# A minibinder interface with a putative Xanthomonadales antitoxin

A single tryptophan sits among the aliphatic and polar side chains of the binding site on the target, a putative toxin-antitoxin system antitoxin component (TIGR02293 family) from Xanthomonadales. All structures and binding effects here are model predictions, and experiments might show something different.

Target sequence: MSAVAVDVSRFLQSNRSTARFRVPATALQFDALLRKGLALSVADAAVATLGIPRERLARLLRVSPSTLERRFKDKADLTGAEADALYRIIGVLGVAQRVLVSDENVRSWMARPQPGLGGRVPLDLIDNAAGTEAVTLLLEQIYHGIVP

Starting minibinder, 94 residues: MRIDEILEAMIDEIFAAGPDPKRLRDIYNRYLLKFIEKFSAGPFTEEERAFMEVARELLNALKALLEAGVPPEDYERFMRIVRRLRDRFRRVRG

Folding the sequences together gives this model.
Amino acid sequence: MSAVAVDVSRFLQSNRSTARFRVPATALQFDALLRKGLALSVADAAVATLGIPRERLARLLRVSPSTLERRFKDKADLTGAEADALYRIIGVLGVAQRVLVSDENVRSWMARPQPGLGGRVPLDLIDNAAGTEAVTLLLEQIYHGIVP
Amino acid sequence: MRIDEILEAMIDEIFAAGPDPKRLRDIYNRYLLKFIEKFSAGPFTEEERAFMEVARELLNALKALLEAGVPPEDYERFMRIVRRLRDRFRRVRG
Repeated sequence: MSAVAVDVSRFLQSNRSTARFRVPATALQFDALLRKGLALSVADAAVATLGIPRERLARLLRVSPSTLERRFKDKADLTGAEADALYRIIGVLGVAQRVLVSDENVRSWMARPQPGLGGRVPLDLIDNAAGTEAVTLLLEQIYHGIVP
Repeated sequence: MRIDEILEAMIDEIFAAGPDPKRLRDIYNRYLLKFIEKFSAGPFTEEERAFMEVARELLNALKALLEAGVPPEDYERFMRIVRRLRDRFRRVRG
């Protein structure tokens, strides 16, 4: 299982509503997941972990707040680009949970300017792949500095 | 707070907690973030690096104990590590 898949699994296991979800082991399984869609309970788990409103999550997913609200009202799974973005976000949340352990620590760290990110706030960077990679790399550097 | 003050507080709390898994996990979670913030705030003096090494070893030992579920034999070994780290802490501090 890839390093990304392990951390996504950690995130999913950390919440009762998502603990039973299986993480794709192959690229073809991942493509199938994106086509089938991610459950809205995964989006709610991300919201709860970050301590942000759904409107803020919509910006991280790069969809309008009204579009995301309609998904919740209609109980419509997230597909395609929305699912891909959510999967990216829960991946970095899984890394953050491994490194920072408690959700309180995750919320605090993600919301504050970080010297290792040039004073940028991690929560502001995870709305795209490059920013998410930068946050992930910093978390991994911190982790390897603590754990042998 | 300075690195040595944070470290002293953590050591004191570990001694006060005993083998209580809930208290030990609470200690780990609170002090982990405090040290992560300090680790990110370099550059460091030689003295600060020495304190940071003690903190890192302490956090790793406590993490390992918690992952094992705090069995009595592991707790005894952990506390031997804590006492050695406290001695090293005291030597660095002067």

Along binder helix 2, Tyr28 rests on target Val101, Asn29 forms a backbone hydrogen bond to Asn105, and Leu32 covers Leu100 and Val101. Binder Leu33 meets target Asn105 and Trp109, Ile36 meets Ile142 and Ile146, Glu37 forms a salt bridge with Arg112, and Phe39 touches Ile146. From binder helix 3, Arg56 lies against target Gly145 and Ile146, and Asn60 hydrogen-bonds to the Ile146 backbone.

## The binding face of helix 2

The first design changes asparagine 29 to serine, leucine 33 to alanine, isoleucine 36 to methionine and arginine 56 to lysine, and the set is predicted to be tolerated. Ser29 adds contact with target Val101 and further hydrogen bonding to Asn105. Ala33 loses target Trp109, while Met36 gives up Ile146 and reaches Leu100 and Trp109. Lys56 only grazes the target, and the salt bridge from binder Glu37 disappears. Gains and losses may cancel, and the starting design remains the current lead.

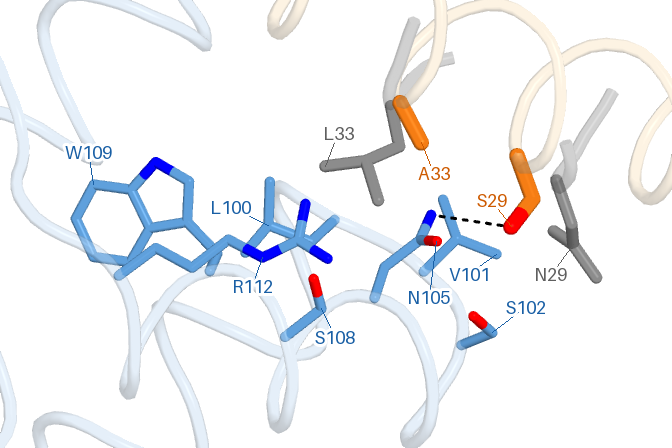
Asparagine 29 to serine and leucine 33 to alanine near target Val101, Asn105 and Trp109, with old side chains gray, new ones orange and target residues blue. Only one of the repeated predictions is pictured each time, with dashes for its possible hydrogen bonds; the text goes by what most predictions agree on, which may be fewer bonds.

Changing leucine 32 to phenylalanine is expected to hurt. Leucine fits against target Leu100 and Val101, whereas the model cannot place the phenylalanine variant reliably. Both side chains are hydrophobic, so the ring's size or shape may be the problem.

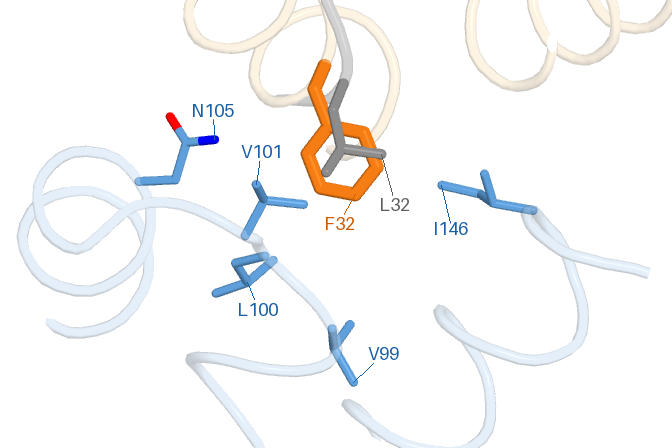
Leucine 32 to phenylalanine, with target Leu100 and Val101.

The next design combines tyrosine 28 to methionine, leucine 33 to tyrosine, serine 40 to proline and arginine 56 to isoleucine, and the predicted effect is negative. The original residues span the target from Val101 through Trp109 to Ile146, but their replacements have no dependable modelled position. Proline could disturb helix 2, although no single replacement can be blamed.

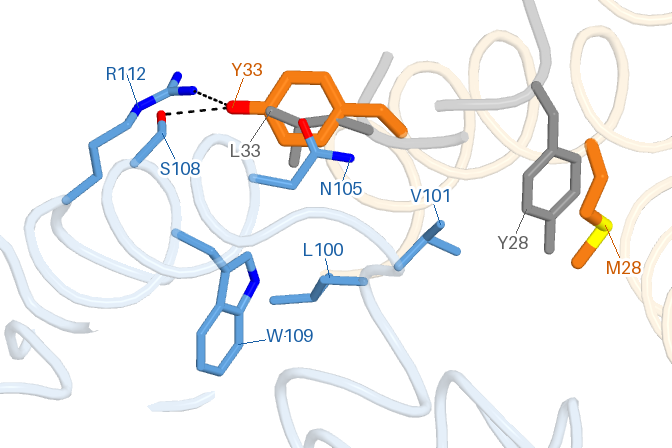
Leucine 33 to tyrosine and tyrosine 28 to methionine, with target Val101, Asn105 and Trp109.

With serine 40 changed to threonine, the design is more likely to bind, by the model. Serine only brushes target Pro115 and Ile142, while threonine settles against Ile142. Its extra methyl group probably suits that nonpolar side chain. This design becomes the current lead.

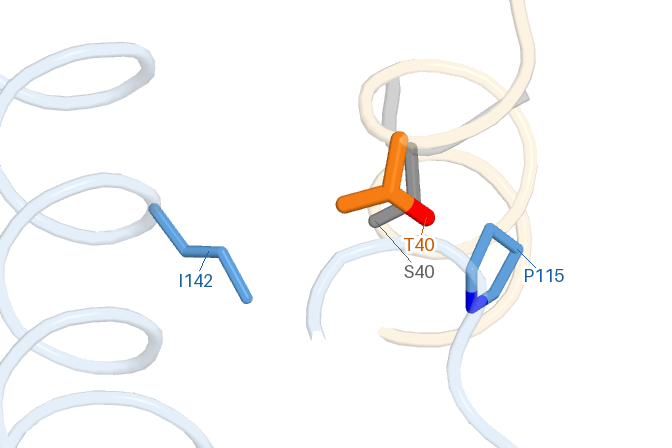
Serine 40 to threonine, with target Pro115 and Ile142.

Pairing leucine 32 to lysine with phenylalanine 39 to tyrosine is predicted to be severely damaging. In the current lead, Leu32 covers target Leu100 and Val101 and Phe39 touches Ile146; the placement of both new residues is uncertain. A charge against the hydrophobic Leu100 and Val101 patch is a plausible cause, but this design does not separate the replacements.

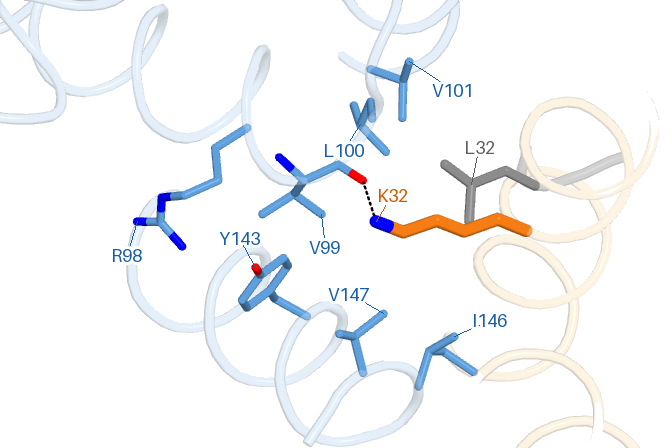
Leucine 32 to lysine, with target Val99, Leu100 and Val101.

Shortening glutamate 37 to aspartate is expected to help. Both acids form a salt bridge with target Arg112, so the contacts alone do not explain the gain. The shorter side chain may give up less flexibility in making the pair. Asp37 joins Thr40 in the current lead.

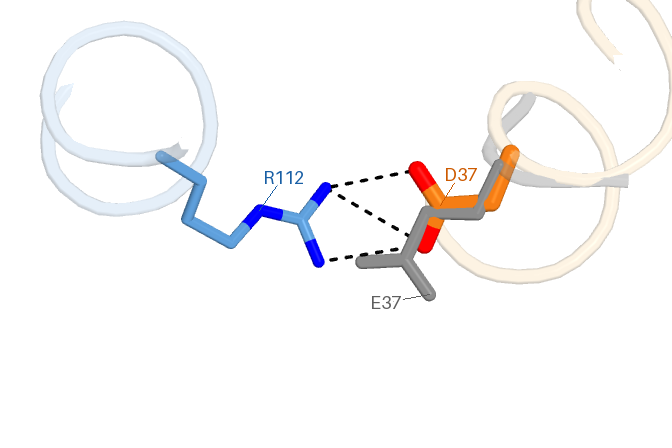
Glutamate 37 to aspartate, with target Arg112.

For asparagine 29 to leucine, the predicted effect is positive. The backbone hydrogen bond to target Asn105 survives, and leucine adds packing against Val101 and Ser102. A nonpolar side chain here appears to extend the hydrophobic contact made by binder Leu32, one helical turn away. Leu29 is carried forward.

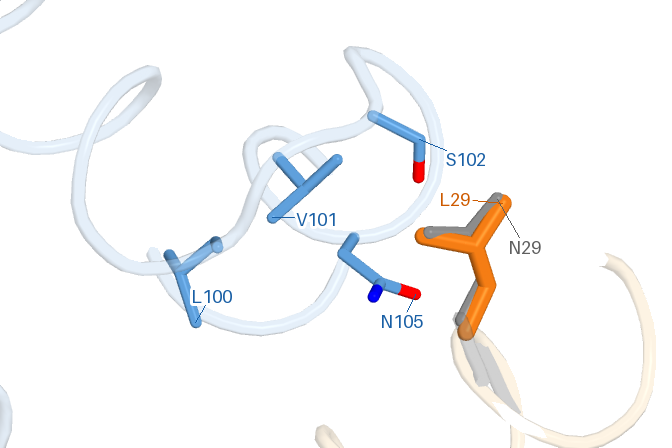
Asparagine 29 to leucine, with target Val101, Ser102 and Asn105.

## The target's C-terminus and the Trp109 patch

On binder helix 3, changing arginine 56 to tyrosine makes the design less likely to bind, by the model. In the current lead, arginine lies along target Gly145 and Ile146 and hydrogen-bonds to the Gly145 backbone. Tyrosine keeps only the packing against Gly145, and binder Asn60 loses its hydrogen bond to Ile146. The rigid ring may fit this stretch poorly.

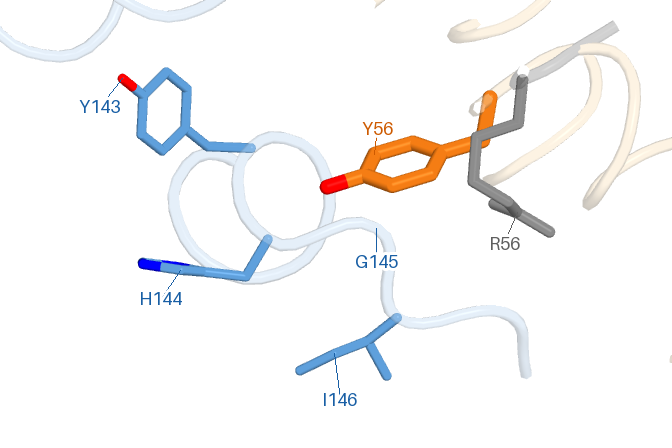
Arginine 56 to tyrosine, with target Gly145 and Ile146.

Changing arginine 56 to threonine is predicted to be tolerated. Threonine gives up the contacts with target Gly145, including the hydrogen bond, but still rests on Ile146. This suggests that neither that bond nor the positive charge is essential. With no predicted gain, the current lead keeps Arg56.

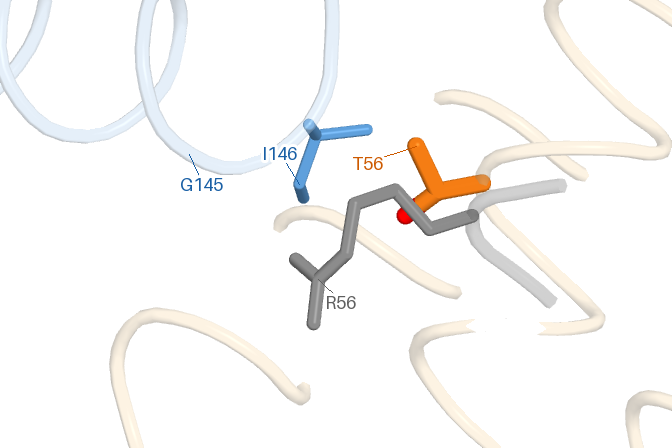
Arginine 56 to threonine, with target Gly145 and Ile146.

Back on helix 2, leucine 33 to threonine is expected to hurt badly. Leucine lies against target Asn105 and Trp109, and the model finds no reliable arrangement for threonine. A short, polar, beta-branched residue probably covers the indole poorly and is less suited to a helix. The earlier design with alanine here was tolerated, but its Met36 reached Trp109 and may have compensated.

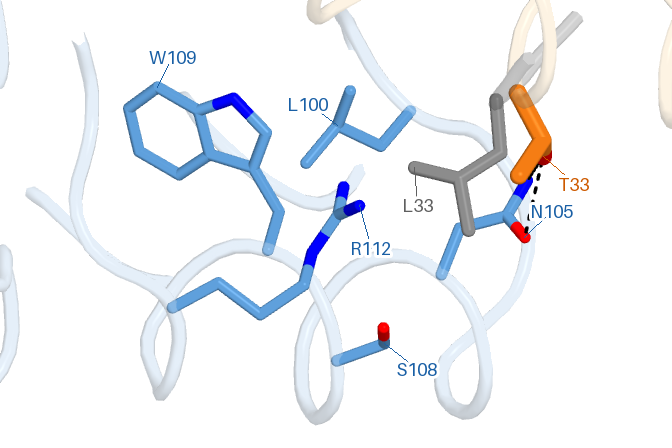
Leucine 33 to threonine, with target Asn105 and Trp109.

Together, isoleucine 6 to leucine and asparagine 60 to alanine are predicted to be advantageous. Position 6, on helix 1, has no lasting target contact in either form. Ala60 trades the hydrogen bond to the target Ile146 backbone for packing against Pro148. Elsewhere, binder Ile36 gains contact with target Val147, Met52 with Ile146, and Leu59 with Pro148. The smaller residue may let the target's nonpolar tail settle onto helix 3, although its effect is not isolated. Both replacements enter the current lead.

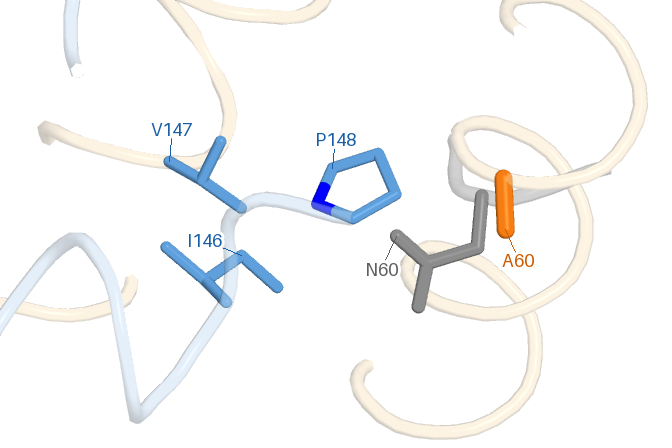
Asparagine 60 to alanine, with target Ile146, Val147 and Pro148.

For leucine 33 to lysine, the predicted effect is strongly negative. Leucine's packing against target Asn105 and Trp109 gives way to an uncertain placement. Lysine can interact favorably with aromatic rings, but here its charge may be costly to bury, particularly near target Arg112. Leu33 stays.

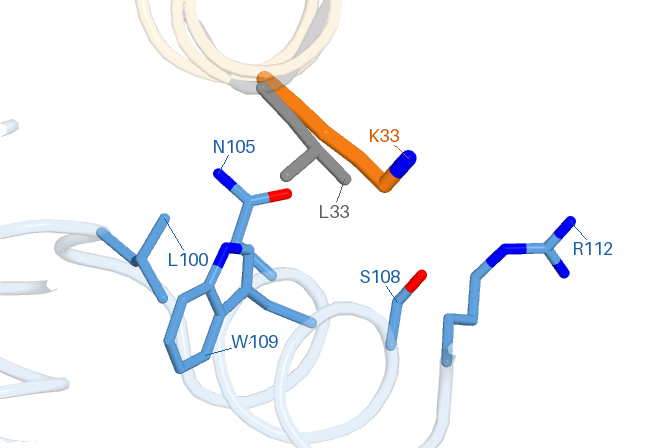
Leucine 33 to lysine, with target Asn105, Trp109 and Arg112.

## The aliphatic patches around target Leu100 and Ile142

A design with lysine 38 to alanine, phenylalanine 39 to tyrosine, phenylalanine 44 to leucine and arginine 84 to glutamate is more likely to bind, by the model. Positions 38 (helix 2), 44 (a loop) and 84 (helix 4) make no persistent target contact before or after. Tyr39 keeps phenylalanine's contacts with target Gly145 and Ile146 but loses Ile142. Binder Ile36 and Lys63 also lose their packing against target Val147 and Pro148, respectively. The contacts do not explain the gain, and all four replacements are carried forward together. Since Tyr39 is accommodated here, Lys32 looks the likelier cause of the earlier setback involving both.

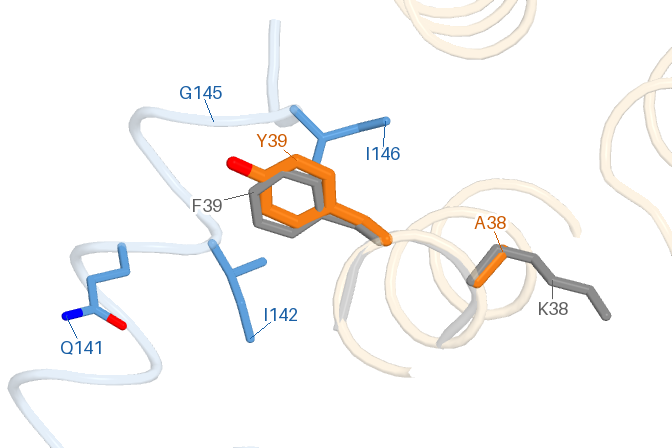
Phenylalanine 39 to tyrosine and lysine 38 to alanine, with target Ile142, Gly145 and Ile146.

Changing leucine 32 to valine is predicted to be highly damaging. Where leucine sits against target Leu100 and Val101, valine only skims these residues, Val99 and Asn105. Binder Tyr28 picks up contact with Val101, but this does not offset the loss. Valine seems too short to reach the patch properly.

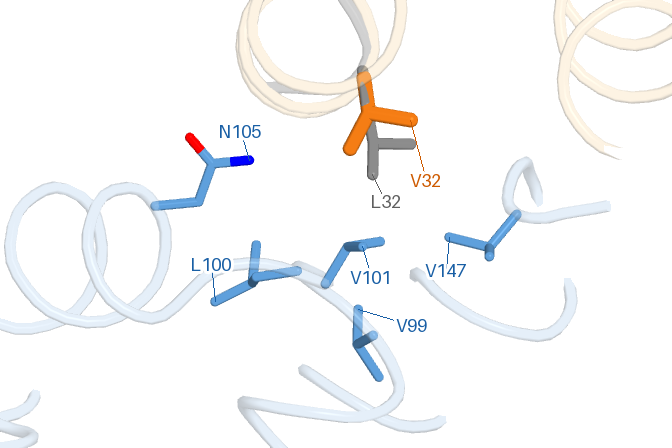
Leucine 32 to valine, with target Val99, Leu100, Val101 and Asn105.

The replacement of tyrosine 39 to serine is expected to hurt. The ring covers target Gly145 and Ile146, whereas serine scarcely reaches Ile146, which binder Ile36 now contacts. Glycine leaves its backbone exposed, and a broad aromatic face probably covers that surface better than a small polar group.

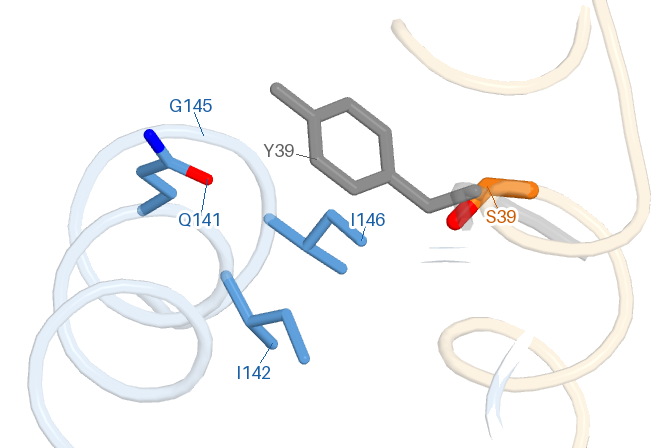
Tyrosine 39 to serine, with target Gly145 and Ile146.

With threonine 40 changed to aspartate, the design is far less likely to bind, by the model. Packing against target Ile142 is exchanged for a hydrogen bond to the Gly116 backbone. Binder Ile36 gains contact with target Leu100 and Val147, and Arg56 hydrogen-bonds to the Ile146 backbone. The cost of placing a carboxylate beside a nonpolar surface may outweigh these additions, and Thr40 is retained.

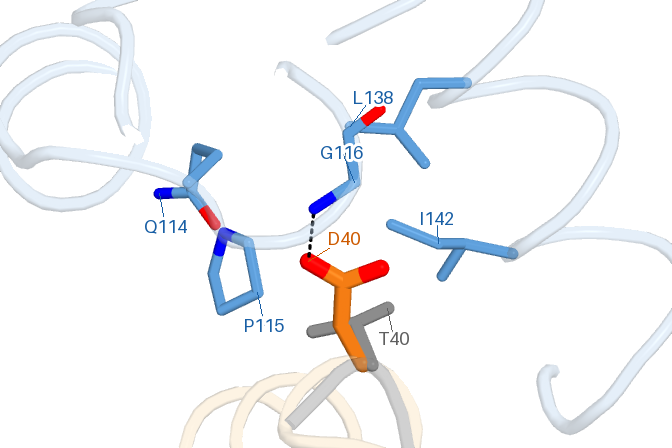
Threonine 40 to aspartate, with target Pro115, Gly116 and Ile142.

## The interface as a whole

The best design carries Leu6, Leu29, Asp37, Ala38, Tyr39, Thr40, Leu44, Ala60 and Glu84 as its replacements. By the model, it is far more likely to bind than the starting design, and its interface is predicted with confidence.

Final sequence: MRIDELLEAMIDEIFAAGPDPKRLRDIYLRYLLKFIDAYTAGPLTEEERAFMEVARELLAALKALLEAGVPPEDYERFMRIVRELRDRFRRVRG

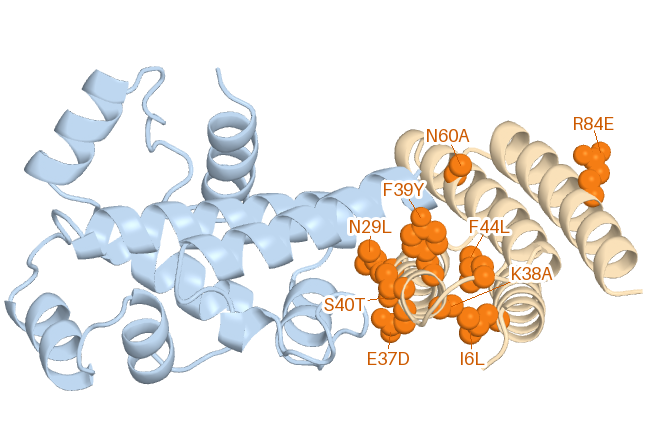
The final complex, with the target pale blue, the binder pale orange and side chains that differ from the start as orange spheres.

The predictions favor a closely fitted, largely nonpolar face on binder helix 2. Leucine is preferred at position 32 against target Leu100 and Val101, at 33 against Asn105 and Trp109, and at 29 against Val101 and Ser102. Binder Ile36 and Thr40 cover target Ile142, an aromatic ring at 39 covers Gly145 and Ile146, and an acid at 37, preferably aspartate, pairs with Arg112.

On helix 3, the favored design places Met52 and Arg56 against target Ile146, with threonine also tolerated at 56. Binder Leu59 and the small Ala60 receive target Pro148, whose backbone hydrogen-bonds with binder Lys63, although none of these three binder positions is tested alone.

The predictions disfavor charge on the hydrophobic patches, as with lysine at binder position 33, aspartate at 40 and probably lysine at 32. They also argue against small polar residues at 33 and 39 and against tyrosine at 56. At position 32, hydrophobicity alone appears insufficient, since both the shorter valine and the bulkier phenylalanine are expected to bind less well than leucine.